# Minibinder design review: the copper chaperone PCu(A)C

The target is the copper chaperone PCu(A)C from Zooshikella ganghwensis.

Target sequence: MSDVYVRAMPPTAQNTAGYMQIHNHSKQPVSLIKAESPIAKNVELHLSKMSEGVMKMIQQKEIMVPAEGSTHLKPGGLHIMFLGLNEPSKAGSKTTLKLTFSNGEQLTVDASIMKTPNPRGDMKHVQK

Starting binder sequence: DLYYREQFSRFLDFFKGENLSEEELFELAVIYVFGDSESESPEMIKIQKEMLKEIRKFLKENQ

Predicted starting complex, target first:
């Protein structure tokens, strides 16, 4: 749907996270219900929730995207969790994600693997 | 049990010099160390609080 990135991790890592923005141009809400990737044994949908110095990872059965709207999977919130990495999550490489939606649509998207996400420039403008 | 300290030290070294927020770094540390493991045991809660303190120190020293 939109630019997708996966977090680069130390070479011995077994897990990592992925982020994206999902745009729904239809007049019906749609949910992301499944993700798959060749880089990991298992891929899950999760929500990070921080309370009293503890970060909870809460598995989601779906991620809703409103009609004619978008949902942002971003650090500190909704994300894709990659479990049991088959290969190191190496910065500068790429992988793919196969996404399955509640309306039966399936999309395969490219994901860039990086240590630091590329900002859209918003932080620099805010400081002015 | 105490293996998380070595793993966590390597994790911080890996991200040294990167412009990451406290929340981003903490989320990644939890994913790196625990993955989808149960996050509510008393031991895991203690470890997470220790990691958060070290992240805050790391960010102050490496900004």

Every structure and outcome here reflects how a prediction model sees the interface, and none is a laboratory measurement.

## The Met9–Pro10 patch and the target's C-terminal stretch

Variant 1 gives the binder tyrosine in place of Phe14, valine in place of Glu18 and phenylalanine in place of Tyr32. Computed binding goes up, and this becomes the parent, the design on which further substitutions are made. In helix 1, Tyr14 still lies against target Ala8, Met9, Pro10 and Lys115, and adds a hydrogen bond to the Met9 backbone. In the following loop, Val18 trades a hydrogen bond to target Thr116 for packing. In helix 2, Phe32 keeps target Pro10 and Ala13, nonpolar partners that plausibly suit a ring without a hydroxyl. No single substitution can take the credit.

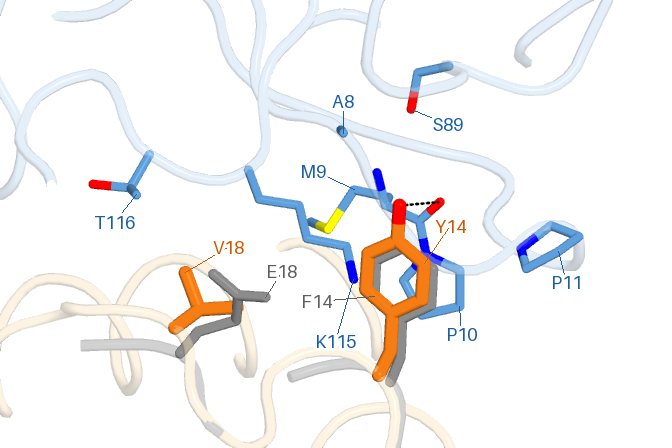
Tyrosine in place of Phe14 and valine in place of Glu18, with old side chains gray, new ones orange and target residues, including Met9, Lys115 and Thr116, blue. Only one of the repeated predictions is pictured each time, with dashes for its possible hydrogen bonds; some don't hold up in repeat predictions, and the text doesn't count them.

Variant 2, with proline in place of Asn19, methionine in place of Leu20 and alanine in place of Leu28, scores level with the parent and is not kept. Pro19 replaces the loop's hydrogen bonds to target Thr116 and Asn118 with packing. Ala28 largely withdraws from target Arg7 and Met9, while Met20 reaches Arg7, which may compensate.

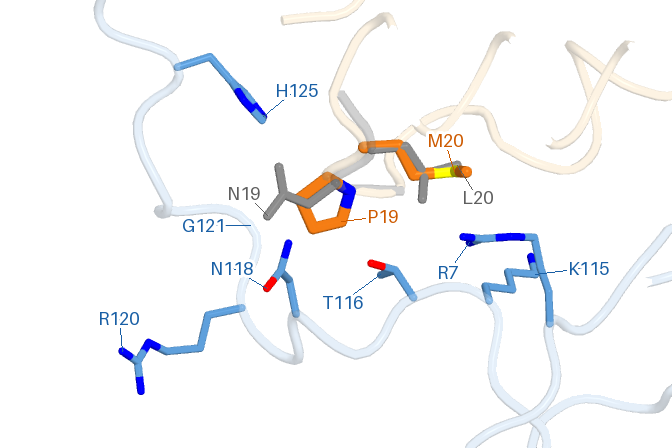
Proline in place of Asn19 and methionine in place of Leu20, near target Arg7, Thr116 and Asn118.

## The methionine-rich strands and the interface edges

Variant 3 carries tryptophan in place of Val30, phenylalanine in place of Gly35 and tryptophan in place of Gln63. The result is a predicted loss. Trp30 meets the same target Met55 and Met57 as valine, Phe35 reaches target His46, Met57, Met81 and Leu83, and Trp63 finds the target's tail. Binder Phe11, however, leaves target Met9 and Pro10, so the added bulk may shift how the binder sits.

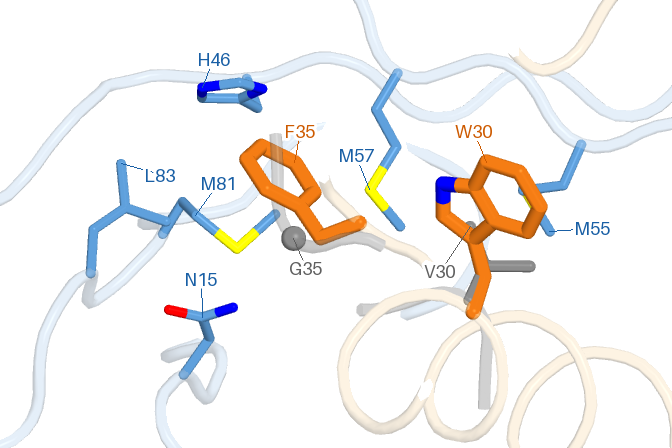
Phenylalanine in place of Gly35 and tryptophan in place of Val30, with target His46, Met55, Met57 and Met81.

In variant 4, glutamate in place of Arg10 and proline in place of Asn19 are predicted to be tolerated, and the parent stays. Binder Arg10 has no consistent partner, whereas Glu10 rests on target Pro10 and hydrogen-bonds to target Thr12. Pro19 again exchanges hydrogen bonds for packing, here on target Thr116, Pro119 and Arg120.

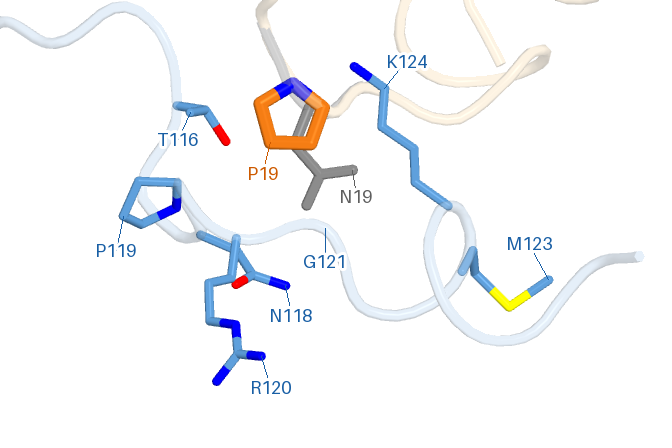
Proline in place of Asn19, beside target Thr116, Pro119 and Arg120.

Variant 5 has threonine in place of Phe15, aspartate in place of Glu27 and lysine in place of Gly35. Computed binding goes down sharply. Thr15 gives up the ring's contacts with target Met9 and Lys115. Asp27, one carbon shorter than glutamate, still bonds to target Ser48 and Gly76 but no longer to target Tyr19, and Lys35 only grazes the surface. Either shortened side chain could account for the loss.

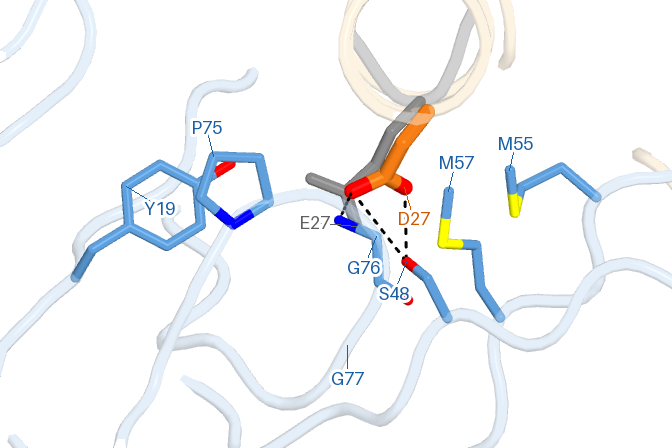
Aspartate in place of Glu27, among target Tyr19, Ser48 and Gly76.

## The aromatic cluster around target Met9

With methionine in place of Phe11, leucine in place of Phe15 and tryptophan in place of Gly35, variant 6 scores below the parent. Met11 loses target Pro10, Leu15 loses target Met9, and binder Tyr14 drops its bond to the Met9 backbone. Trp35 adds contact with target Asn15 and Leu83. Rings may cover the Met9 patch better than aliphatic side chains, though bulk at position 35 is also suspect.

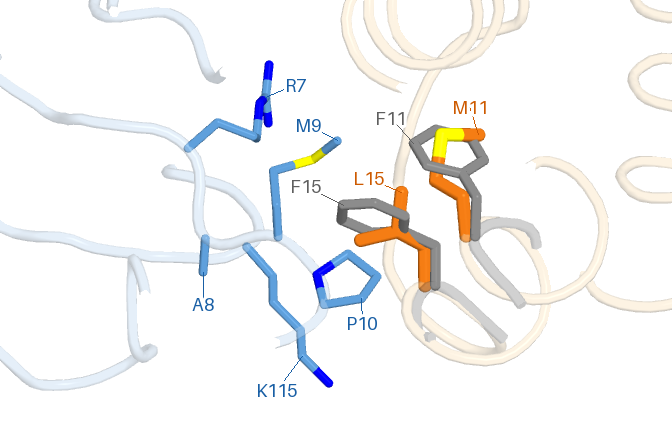
Leucine in place of Phe15 and methionine in place of Phe11, around target Met9, Pro10 and Lys115.

Variant 7 combines lysine in place of Glu6, phenylalanine in place of Tyr14 and isoleucine in place of Ser39. Computed binding holds steady, and the parent is retained. Neither Lys6 nor Ile39 engages the target consistently. Phe14 preserves tyrosine's packing without the bond to the target Met9 backbone, which suggests that the hydroxyl matters little.

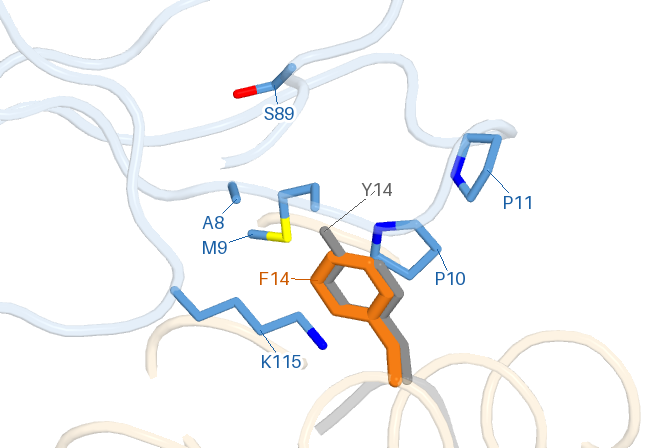
Phenylalanine in place of Tyr14, with target Ala8, Met9, Pro10 and Lys115.

Leucine in place of Tyr14 and glutamate in place of Asp36 make variant 8 a predicted loss. Leu14 loses target Ala8 and the Met9 backbone bond, and binder Asn19 loses its hydrogen bonds. Glu36, like aspartate, stays near the negative charge of target Glu44. The missing ring therefore seems the likelier cause.

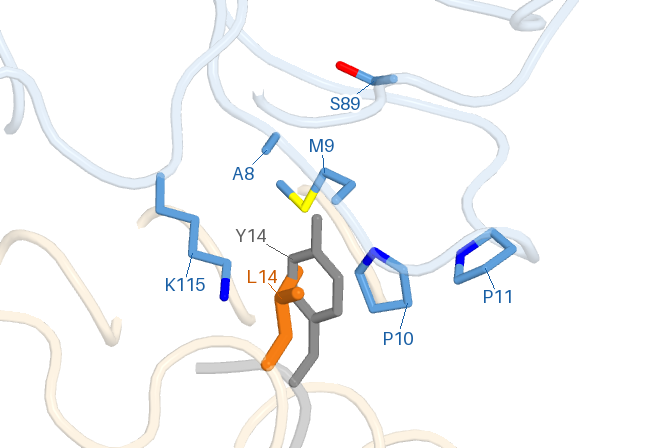
Leucine in place of Tyr14, with target Ala8, Met9, Pro10 and Lys115.

Variant 9 introduces glutamine in place of Phe11, phenylalanine in place of Leu28 and methionine in place of Phe32, and is predicted to be severely damaging. Gln11 bonds to target Thr12 but leaves Met9. Position 28 moves from target Arg7 to Pro10, while Met32 leaves Pro10 for Met9. The rearranged cluster probably fits this nonpolar patch less well.

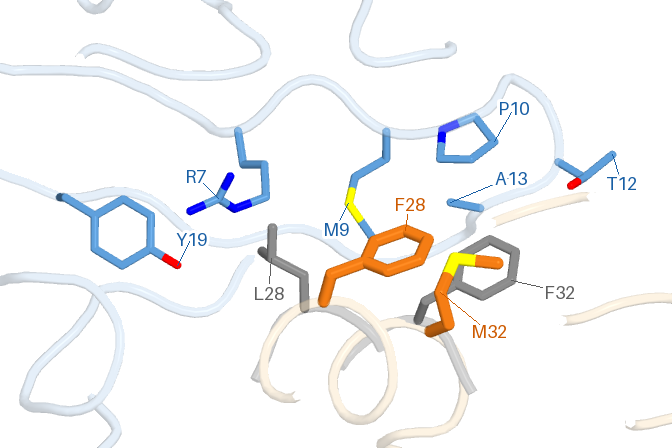
Methionine in place of Phe32 and phenylalanine in place of Leu28, near target Met9, Pro10 and Ala13.

## Helix 2 and its polar partners

Variant 10, with phenylalanine in place of Tyr14, leucine in place of Glu24 and isoleucine in place of Phe26, scores far below the parent. Since Phe14 is tolerated in variant 7, suspicion falls on helix 2. Leu24 cannot form the salt bridge to target Arg7, and Ile26 reaches only target Met50, where the ring also covers Gly53 and Met55.

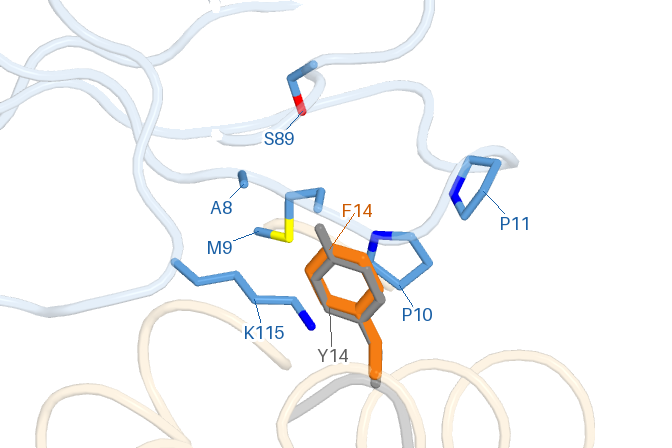
Phenylalanine in place of Tyr14, beside target Met9, Pro10 and Lys115.

Variant 11 takes asparagine in place of Glu27, isoleucine in place of Phe32 and glutamine in place of Asp36. The predicted loss is large. Ile32 keeps target Pro10 and Ala13, and Gln36 keeps target Leu83 while shedding its charge. Asn27, like Asp27, holds target Ser48 and Gly76 but misses target Tyr19, suggesting that glutamate's reach matters.

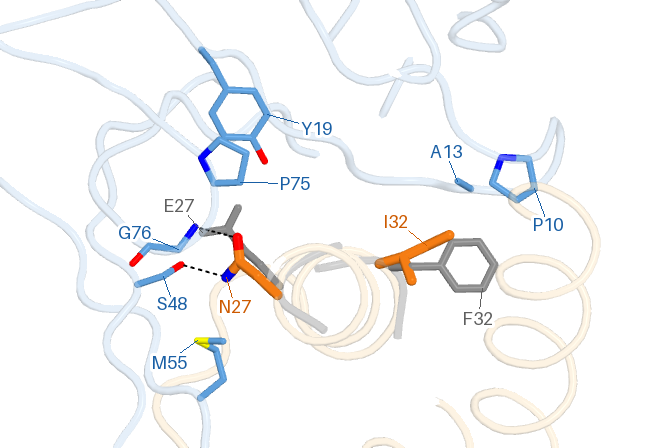
Asparagine in place of Glu27 and isoleucine in place of Phe32, with target Pro10, Ala13, Tyr19 and Ser48.

Variant 12 has tyrosine in place of Phe11, isoleucine in place of Glu23 and proline in place of Phe32, and computed binding goes down steeply. Tyr11 retains target Met9 and Pro10, and Ile23 eases away from target Gly76. Pro32 loses target Pro10 and Ala13 and lacks the backbone NH that a helix uses for hydrogen bonding, making it the likeliest cause.

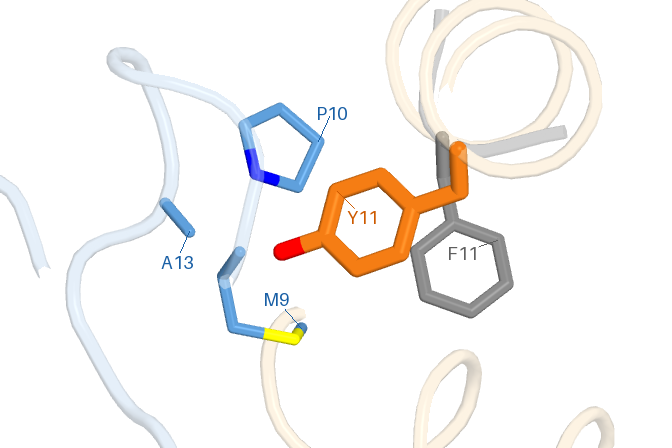
Tyrosine in place of Phe11, near target Met9, Pro10 and Ala13.

In variant 13, glutamine in place of Glu24, glycine in place of Leu28 and glutamate in place of Asp36 are predicted to be tolerated, without displacing the parent. Position 24 trades its salt bridge for hydrogen bonds to target Arg7 and Asn118, and binder Glu27 takes over the bridge to Arg7, perhaps compensating. Gly28 hardly meets target Arg7 or Met9, again suggesting that leucine is dispensable. Glu36 stays on target Leu83.

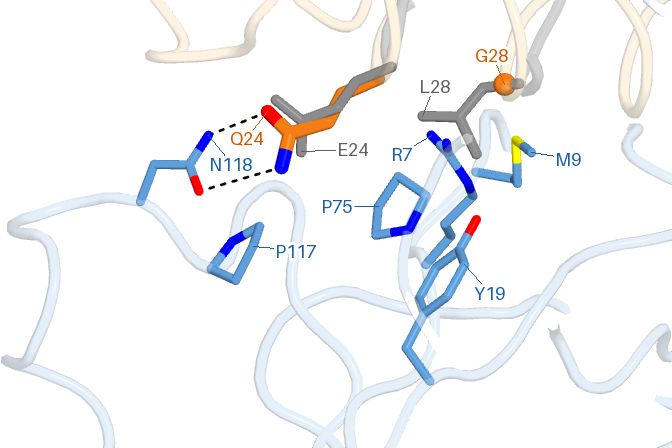
Glutamine in place of Glu24 and glycine in place of Leu28, with target Arg7, Met9 and Asn118.

## The loops flanking helix 2

Variant 14 uses glutamine in place of Val18, tyrosine in place of Phe32 and glutamate in place of Asp36, and scores below the parent. Gln18 and Tyr32 form hydrogen bonds to target Thr116 and Thr12 respectively, while Glu36 keeps aspartate's contacts. Binder Phe11 comes off target Met9 and Pro10, and the new bonds may not repay that lost packing.

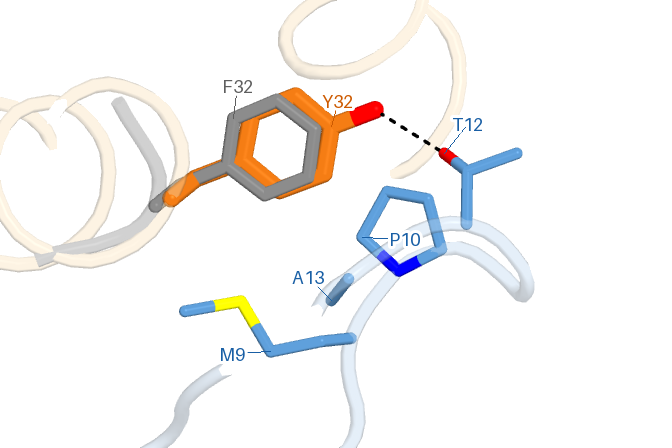
Tyrosine in place of Phe32, beside target Pro10, Thr12 and Ala13.

Tyrosine in place of Val18, glutamate in place of Asn19 and valine in place of Glu27 bring a large predicted loss in variant 15. Tyr18 keeps target Lys115 and Thr116, but Glu19 disengages. Val27 touches only target Met55, forfeiting the hydrogen bonds to target Tyr19, Ser48 and Gly76. Leaving those polar groups unpartnered is probably costly.

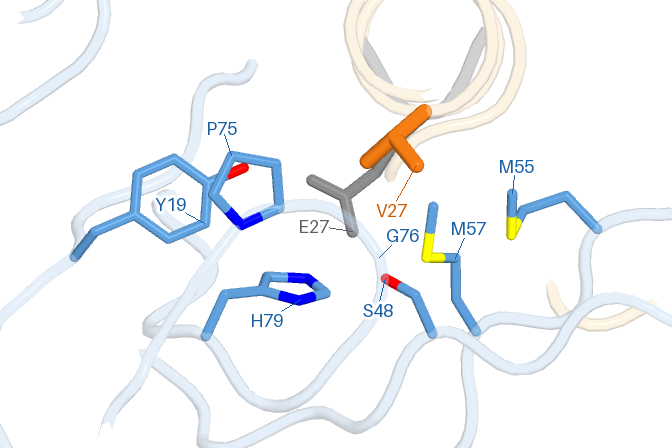
Valine in place of Glu27, among target Tyr19, Ser48, Met55 and Gly76.

Variant 16 carries proline in place of Asn19, isoleucine in place of Glu23 and alanine in place of Asp36. The set is predicted to be advantageous and becomes the parent. Pro19 lies against target Thr116, Pro119 and His125, and Ile23 only skims the surface around target Gly76. Ala36 keeps target Leu83 while removing a negative charge near target Glu44. Relief of that repulsion is plausible, since the earlier Pro19 variants are neutral, but no variant isolates it.

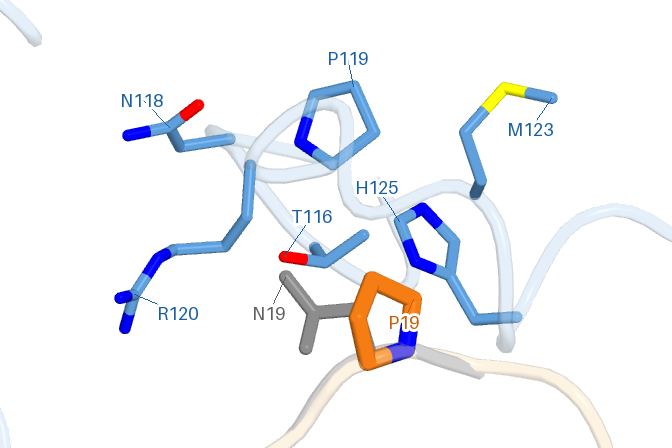
Proline in place of Asn19, near target Thr116, Pro119 and His125.

## The target surface from Arg7 to Ala13

With serine in place of Asp1 and glutamate in place of Arg10, variant 17 is a predicted gain and takes over as parent. Position 1 has no lasting contact before or after. Glu10 adds packing on target Pro10 and Thr12 and a hydrogen bond to Thr12, replacing one from binder Gln7. The same Glu10 contacts bring no gain in variant 4, so they do not fully explain this result.

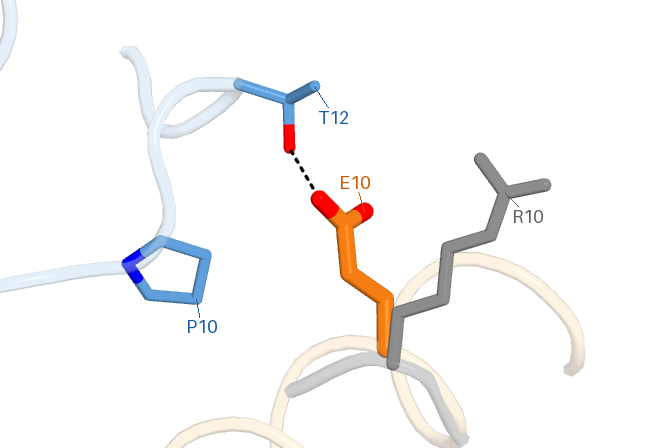
Glutamate in place of Arg10, with target Pro10 and Thr12.

Variant 18, with glutamate in place of Leu28 and phenylalanine in place of Ala36, scores far below the parent. In the parent these positions touch target Arg7 and Leu83 respectively, but the variant cannot be placed reliably on the target, so there are no new contacts to interpret. A charge beside the aromatic cluster or excess bulk in the loop could be responsible.

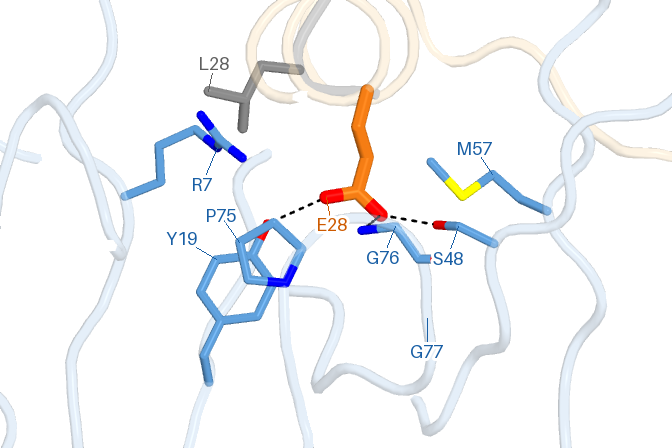
Glutamate in place of Leu28, shown with target Arg7, Tyr19 and Pro75.

Variant 19 has histidine in place of Phe11, valine in place of Ile23 and tyrosine in place of Phe32. Computed binding goes down. The more polar His11 leaves target Met9 and only brushes Pro10, while Val23 remains peripheral. Tyr32 keeps the ring's packing and bonds to target Thr12, as binder Glu10 loses its packing there. As in variant 14, lost coverage at position 11 may outweigh the new bond.

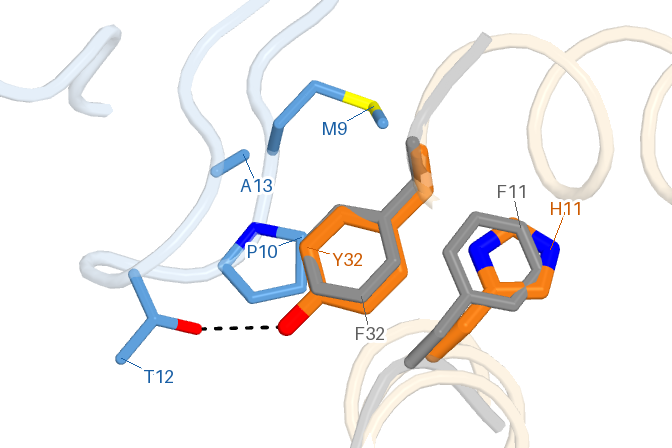
Tyrosine in place of Phe32 and histidine in place of Phe11, around target Met9, Pro10 and Thr12.

## The whole interface

Variant 17 is the best design overall, with a confidently modelled interface and computed binding far above the start. It carries forward Ser1, Glu10, Tyr14, Val18, Pro19, Ile23, Phe32 and Ala36.

Final binder sequence: SLYYREQFSEFLDYFKGVPLSEIELFELAVIFVFGASESESPEMIKIQKEMLKEIRKFLKENQ

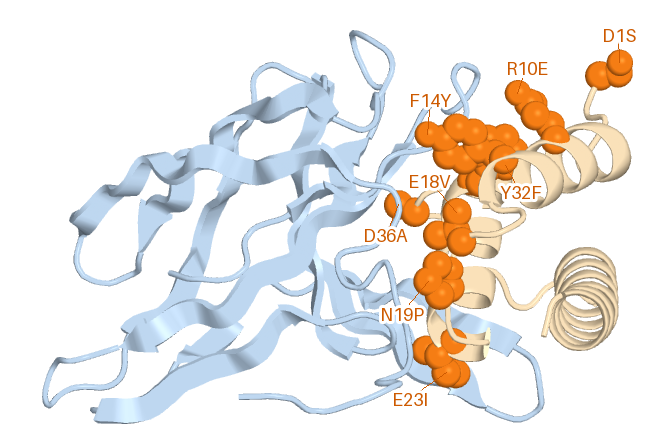
The final complex, with the target pale blue, the binder pale orange and side chains that differ from the start as orange spheres.

The predictions favor aromatic rings at binder positions 11, 14, 15 and 32, gathered around target Met9 and Pro10. Tyrosine or phenylalanine serves at 14, and the best designs have phenylalanine at the others. They also favor glutamate at 27, long enough to link target Tyr19, Ser48 and Gly76. Less firmly, they support a ring at 26 over target Met50 and Met55, a polar partner for target Arg7 at 24, glutamate at 10, and a small neutral residue at 36 beside target Leu83. Position 19 accepts proline, and 28 accepts small residues.

Because substitutions come in groups, the cautions are inferences too. The predictions argue against replacing Glu27, removing the cluster's rings, putting proline at 32, or placing large side chains at 35, a ring at 36, or a ring or negative charge at 28.